# Editing a minibinder against the sulfurtransferase subunit TusC

The starting design was a 63-residue helical minibinder set against TusC, a subunit of a gammaproteobacterial sulfurtransferase complex. All structures and outcomes here were computed, and none came from an assay.

Target sequence: MTENANTAKPAKSRITFISRSAPYGNNRANLCLDMALASAVFEQDVNYVFLDDGVYQLLKGQDAAAIQSKTLGNALETLALYGIENVYADQQSLKKRGINRAELLPGMQLIDSDAVAKLIESADTVFNL

Starting binder: SPLYRDYIFYMVYTAAKKNPGESVEDIAELLKESNPEDFEKFLKKNGFKSEEELVEAVKEELR

Here is the predicted structure of the unmutated complex.
């Protein structure tokens, strides 16, 4: 049988980060991003989901001065740089806020509510920030 | 054996280092609120007996 005491290398954890905060008003969007990047450095399998007000992070034309954030204008580029390819935006959150695809930065997959639920249900750990 | 301080330590350390206006305690509390049912199990799987032990370890590394 397996001898876990002598051979165990932990399998990758599947971690779903849910970024729910607008890029202004508090620092949660930056904290969520930095935590996801750290997880990817430690070779965890990261899903990064923009949900609710978090979808405002994805709008074209934002800059650090307008959103008072030093890093959020580059969030999608930074995720890609760290090898996080599973980046999603919730379609319902976009629709509810009147945001159409032409207004979005590239670099994420638009998904429906069933797919969001699946990413949450299949994850070993979920961080909802 | 799992790397006991692998990603939870680095998550909190990285967040604190990149966001110096955020206390280590507040970042750890945010993780607890994010995953309230399993937070203690999560700490133990990553090599910490308590939130306080994690916070102390991160503060030491930031010095």
């Amino acid at each position: 049988m397996t001898e876990n005491a002598n051979t165990a290398k932990p399998a990758k954890s599947r971690i779903t980060f849910i970024s729910r905060s607008a890029p202004y008003g508090n620092n949660r969007a930056n904290l969520c991003l930095d935590m996801a990047l750290a997880s990817a450095v430690f070779e965890q399998d990261v899903n990064y989901v923009f949900l609710d007000d978090g979808v405002y992070q994805l709008l074209k034309g934002q800059d650090a001065a307008a959103i008072q954030s030093k890093t959020l204008g580059n969030a999608l580029e930074t995720l890609a740089l760290y090898g996080i390819e599973n980046v999603y935006a919730d379609q319902q959150s976009l629709k509810k806020r009147g945001i159409n695809r032409a207004e979005l930065l590239p670099g994420m997959q638009l998904i429906d509510s069933d797919a969001v639920a699946k990413l949450i249900e299949s994850a070993d750990t979920v961080f909802n920030l | 054996s799992p790397l006991y301080r692998d990603y939870i330590f680095y998550m909190v350390y990285t967040a604190a280092k990149k966001n110096p206006g955020e206390s280590v305690e507040d970042i750890a509390e945010l993780l607890k609120e994010s995953n309230p049912e399993d937070f203690e199990k999560f700490l133990k799987k990553n090599g910490f007996k308590s939130e306080e032990e994690l916070v102390e370890a991160v503060k030491e590394e930031l010095r």

The binder's first helix lay along a target helix bearing Leu31, Asp34, Met35, Ala38 and Phe42. The following loop reached target Asn27, and the second helix met the target's C-terminal strand around Phe127. Each round edited the incumbent, the best design so far, and was judged against it.

## 1. Tyr10 to Ile, Ala15 to Lys and Glu22 to Val

Binder Tyr10 had rested against target Ala38 and Phe42, Ala15 had touched Met35, and Glu22 had hydrogen-bonded to Asn27 beside Leu31. In this model, the edits together appeared to leave the binder far worse at binding. No reliable placement emerged. A charge beside methionine, a lost ring or a lost hydrogen bond could each have been responsible.

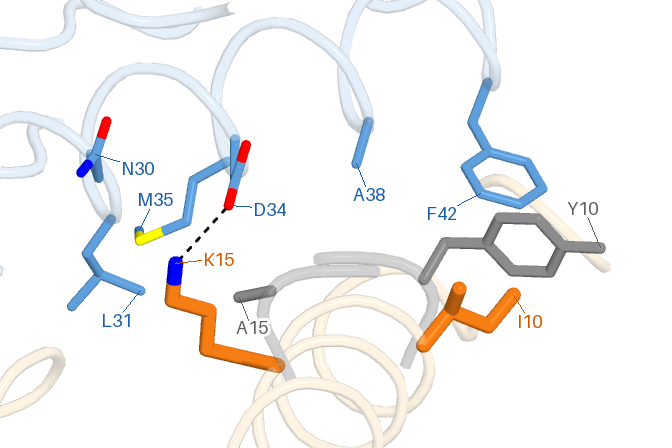
Binder Ala15 to Lys and Tyr10 to Ile near target Met35, Ala38 and Phe42, with old side chains gray, new ones orange and target residues blue. Throughout, dashed lines are the polar contacts of just the one model drawn; the text follows the consensus of the predictions, so the two can differ.

## 2. Asn19 to Leu

Binder Asn19, in the loop, had hydrogen-bonded to target Asn27 and Asp34 and touched Leu31. Predicted affinity for the variant went down sharply, and the complex could not be modelled with confidence. Leucine is close to asparagine in size but has no amide, so losing the hydrogen bonds was the likely cause.

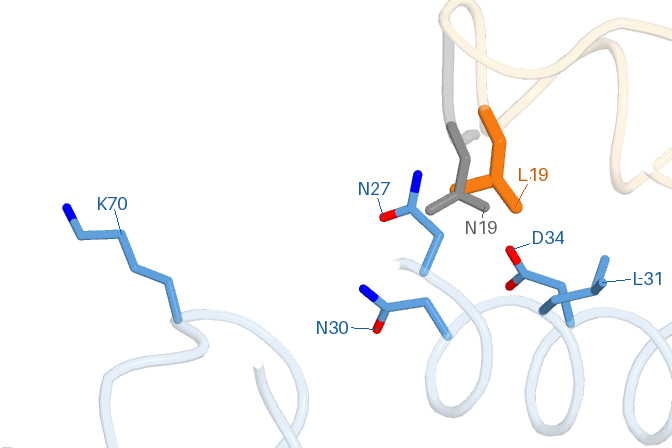
Binder Asn19 to Leu near target Asn27, Leu31 and Asp34.

## 3. Ser34 to Val

Binder Ser34 had sat against target Phe127 and hydrogen-bonded to the backbone of Asn128. The change greatly decreased the binder's predicted affinity, leaving its position uncertain. A branched side chain may have been too bulky where the helix approached the target strand.

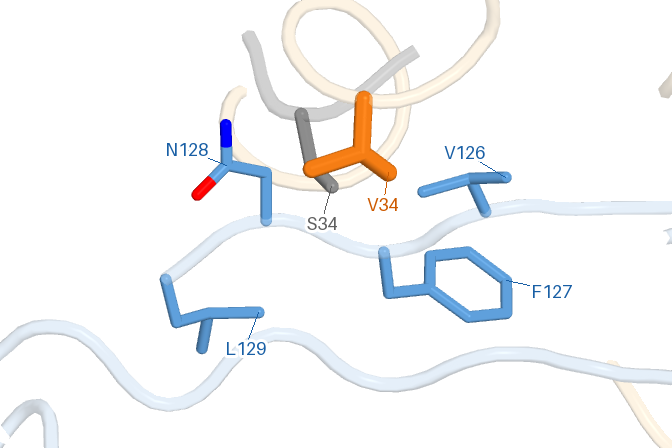
Binder Ser34 to Val beside target Phe127 and Asn128.

## 4. Leu31 to Ile

Binder Leu31, in the second helix, had contacted target Met35 and Phe127. The variant's computed affinity decreased. Isoleucine kept both partners, although binder Ala15 lost touch with Met35. The contacts offered little further explanation.

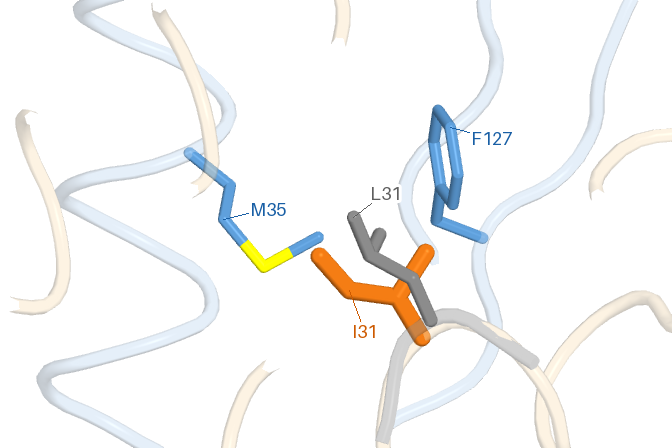
Binder Leu31 to Ile with target Met35 and Phe127.

## 5. Leu31 to Val

The same binder leucine, against target Met35 and Phe127, was next shortened to valine. In this model, the edit appeared to leave the binder better at binding, and the variant became the incumbent.

Valine touched only Phe127, and the binder shifted. Its Asn35 gained hydrogen bonds to target Thr125 and the Asp124 backbone, while Thr14, Ala15 and Lys18 lost contacts. Since isoleucine is also branched near the backbone, valine's smaller size probably mattered, letting the binder settle toward the strand.

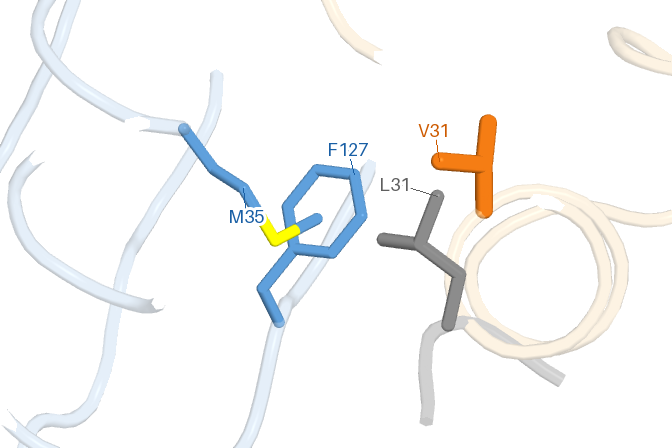
Binder Leu31 to Val with target Met35 and Phe127.

## 6. Glu22 to Asp

Binder Glu22 had hydrogen-bonded to target Asn27 and leaned on Leu31. Predicted affinity for the variant fell steeply. Aspartate kept the hydrogen bond but no longer reached Leu31, and the binder moved, separating its Lys18 from target Asp34 and its Asn19 from Asn27. With charge unchanged, glutamate's extra length seemed to be what counted.

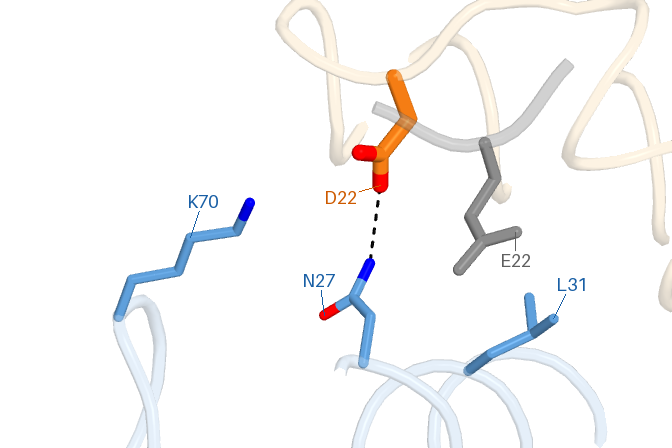
Binder Glu22 to Asp near target Asn27 and Leu31.

## 7. Met11 to Ala

Binder Met11, in the first helix, had lain among target Met35, Ala38 and Phe127. The change greatly decreased the binder's modelled affinity. Alanine reached only Met35, and binder Asn35 lost its hold on the strand. The long, flexible methionine had probably filled a hydrophobic space between the target's helix and strand that a methyl group could not.

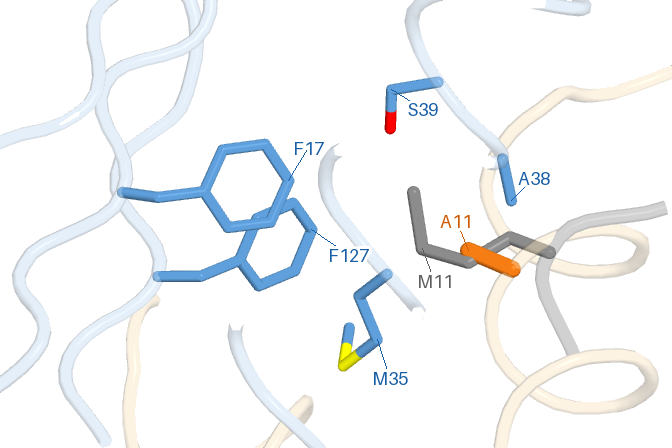
Binder Met11 to Ala among target Phe17, Met35, Ala38 and Phe127.

## 8. Ile27 to Arg

Binder Ile27, in the second helix, had touched target Leu31. The variant's predicted affinity decreased markedly, and no dependable pose was found. A long, charged side chain was presumably hard to accommodate against this nonpolar patch.

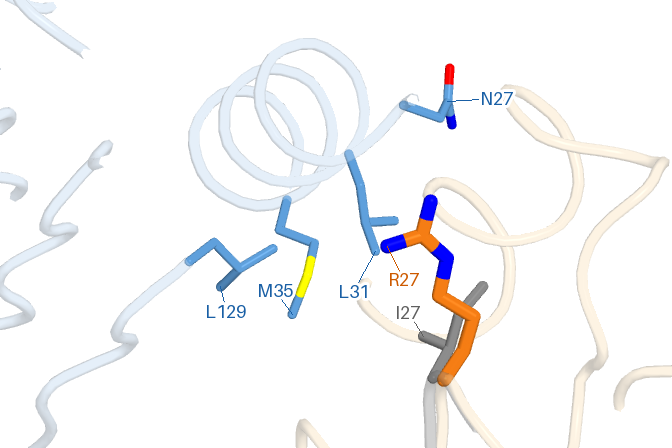
Binder Ile27 to Arg near target Leu31 and Met35, with the variant laid onto the earlier design's pose.

## 9. Ser34 to Ala

In the incumbent, binder Ser34 had rested on target Phe127 without its original hydrogen bond. In this model, alanine appeared to leave the binder better at binding, and the edit was carried forward.

Alanine kept the Phe127 contact, while binder Asn19 lost its bond to target Asn27. The contacts did not explain the gain, although alanine, unlike valine, is small and favors helices.

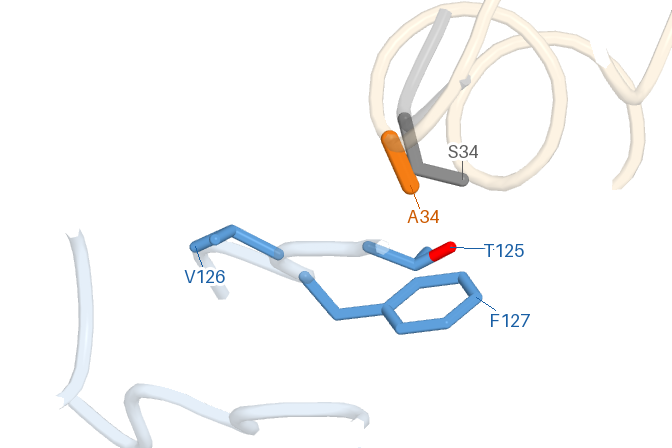
Binder Ser34 to Ala beside target Val126 and Phe127.

## 10. Tyr7 to Leu

Binder Tyr7, early in the first helix, had contacted target Ile15, Ser39, Phe42 and Gln44 and hydrogen-bonded to Ser39. Predicted affinity for the variant went far down. Leucine touched Ala38, Ser39 and Phe42, but lost the hydrogen bond and the reach to Ile15 and Gln44. The binder shifted, suggesting that tyrosine had anchored this version of the interface.

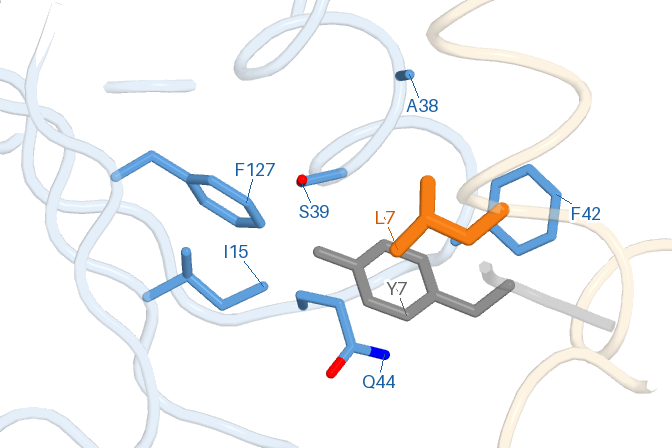
Binder Tyr7 to Leu among target Ile15, Ser39, Phe42 and Gln44.

## 11. Tyr7 to Leu, Thr14 to Phe and Ala15 to Val

Binder Tyr7 had held the contacts just described, whereas Thr14 had only grazed target Ala38, and Ala15 had brushed Leu31 and Met35. Together, the changes increased the binder's predicted affinity, and all three entered the incumbent.

Leu7 met target Ser39 and Phe42, Phe14 covered Leu37, Ala38 and Val41, and Val15 reached Asp34 and Met35. Since Leu7 alone had been costly, fuller hydrophobic packing in the middle of the helix probably compensated for it, though the shares of Phe14 and Val15 could not be separated.

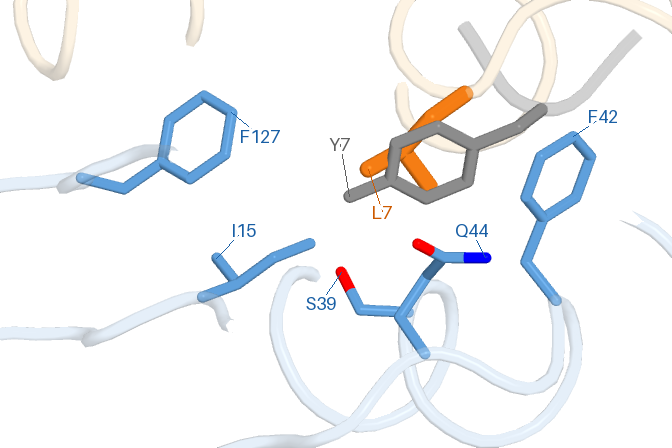
Binder Tyr7 to Leu near target Ile15, Ser39 and Phe42.

## 12. Tyr10 to His, Glu22 to Asp and Glu33 to Gln

Binder Tyr10 had covered target Ala38, Val41 and Phe42, Glu22 had met Asn27 and Leu31, and Glu33 had formed a salt bridge with Arg28. The variant's computed affinity decreased greatly.

His10 hydrogen-bonded to the target's Ala38 backbone but lost Val41, Asp22 again missed Leu31, and neutral Gln33 gave up the salt bridge. Binder Lys18 also lost its salt bridge to target Asp34. Asp22 had been damaging alone and may have accounted for much of the loss.

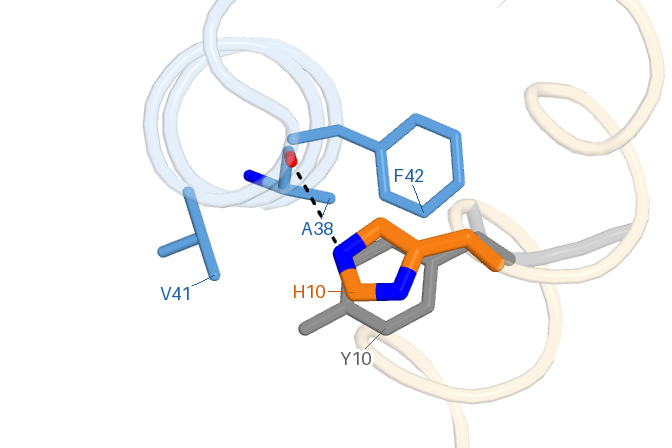
Binder Tyr10 to His beside target Ala38, Val41 and Phe42.

## 13. Leu3 to Phe, Lys18 to Gln and Asn35 to Leu

Binder Leu3 had skimmed target Phe42, Lys18 had formed a salt bridge with Asp34, and Asn35 had touched Phe127 and hydrogen-bonded to the Val126 backbone. In this model, the edits appeared to leave the binder much worse at binding.

Phe3 found no lasting partner, Gln18 touched Asp34 without charge pairing, and Leu35 met Thr125 and Phe127 without a hydrogen bond. Either polar loss could have contributed.

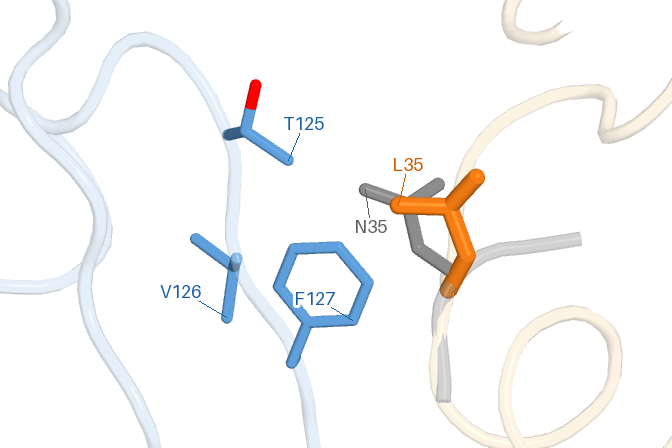
Binder Asn35 to Leu beside target Thr125, Val126 and Phe127.

## 14. Tyr4 to Phe, Phe14 to Val and Ala34 to Ser

Binder Tyr4 had been marginal at target Phe42, and Phe14 had covered Leu37, Ala38 and Val41. Ala34 had touched Phe127 and Leu129, with a backbone-to-backbone hydrogen bond to Asn128. Predicted affinity stayed about the same, and the incumbent was retained.

Phe4 remained marginal, Val14 kept only Ala38, and Ser34 preserved alanine's interactions. The ring at binder position 14 therefore seemed dispensable, at least in this combination.

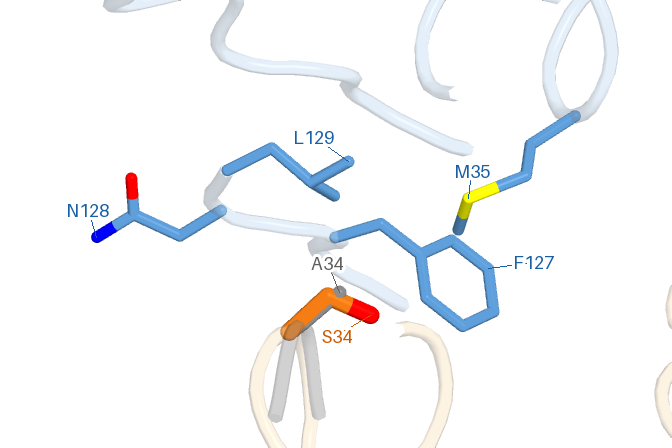
Binder Ala34 to Ser beside target Phe127, Asn128 and Leu129.

## 15. Asp6 to Ile, Asn35 to Asp and Asp38 to Glu

Binder Asp6 had lightly touched target Phe42, Asn35 had engaged Phe127 and the Val126 backbone, and Asp38 had hydrogen-bonded to Thr125. The changes decreased the binder's modelled affinity.

Ile6 settled against Phe42, Asp35 switched to Thr125, and Glu38 made no stable contact. The disturbed bonding along the strand may have outweighed the new packing.

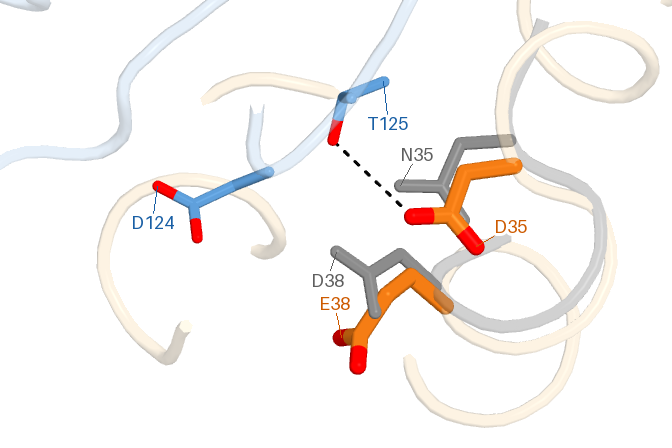
Binder Asn35 to Asp and Asp38 to Glu near target Asp124 and Thr125, with the old binder laid onto the new pose.

## 16. Leu7 to Phe, Val15 to Phe and Leu30 to Glu

Binder Leu7 had contacted target Ser39 and Phe42, Val15 had met Asp34 and Met35, and Leu30 had lain against Leu31 and Leu129. The variant's predicted affinity decreased sharply.

Phe7 kept only Phe42, Phe15 left Met35 for the region around Asn27 and Asn30, and Glu30 exchanged Leu129 for Arg28. Crowding at position 15 and charge at position 30 were both plausible causes.

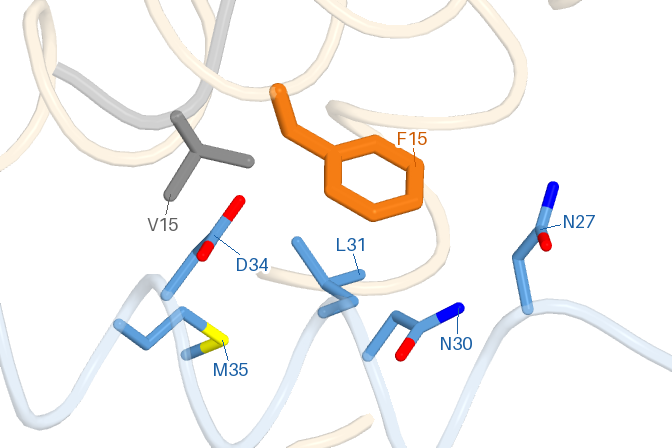
Binder Val15 to Phe near target Asn27, Asn30, Leu31, Asp34 and Met35.

## 17. Ala34 to Ser

Binder Ala34 had touched target Phe127 and Leu129, its backbone bonded to that of Asn128. In this model, serine appeared to leave the binder no better or worse at binding, and the incumbent stood.

Serine kept these interactions, although binder Lys18 lost its salt bridge to target Asp34. Alanine's advantage in round 9 thus seemed to depend on the surrounding design.

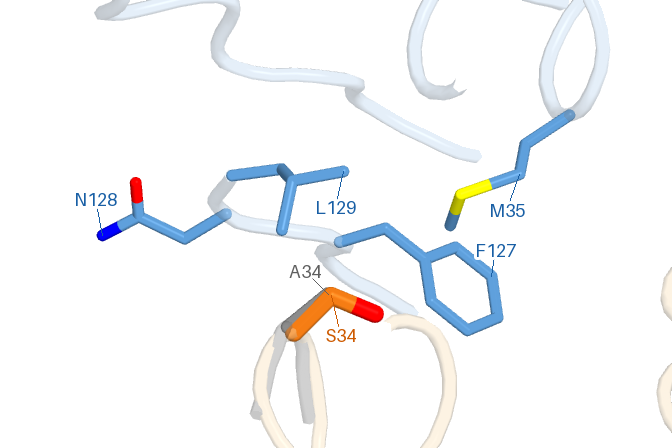
Binder Ala34 to Ser with target Phe127, Asn128 and Leu129.

## The resulting design and the target's preferences

The best design came from round 11 and carried Tyr7 to Leu, Thr14 to Phe, Ala15 to Val, Leu31 to Val and Ser34 to Ala. It was predicted to bind far better than the start, with a confidently modelled interface.

Final binder: SPLYRDLIFYMVYFVAKKNPGESVEDIAELVKEANPEDFEKFLKKNGFKSEEELVEAVKEELR

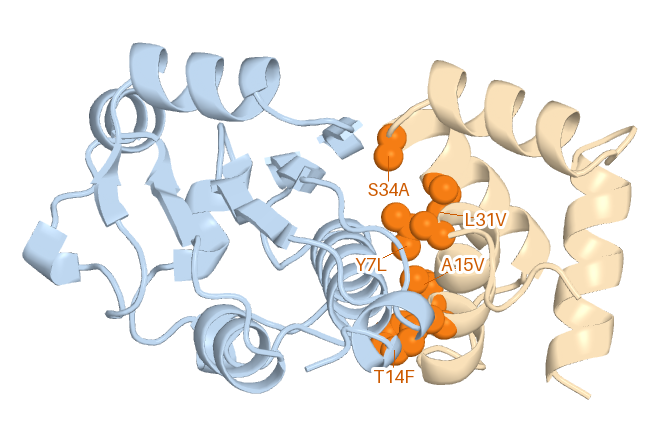
The final complex, with the target pale blue, the binder pale orange and side chains differing from the start shown as orange spheres.

The predictions favored a hydrophobic first helix, with binder Met11 reaching target Met35 and Phe127, and Tyr10 covering Ala38, Val41 and Phe42. Leucine served at position 7 only alongside larger nonpolar residues at 14 and 15. The second helix did best with small side chains facing the target: valine at 31, and alanine or serine at 34.

Around this core, the predictions favored binder Asn19 near target Asp34 and a full-length Glu22 at Asn27. Evidence from combined edits also supported keeping Lys18, Glu33, Asn35 and Asp38 as polar partners. The edits to avoid were those that shortened Met11 or Glu22, made position 19 nonpolar, put a branched residue at 34, or introduced charge at 27 and possibly at 15 or 30.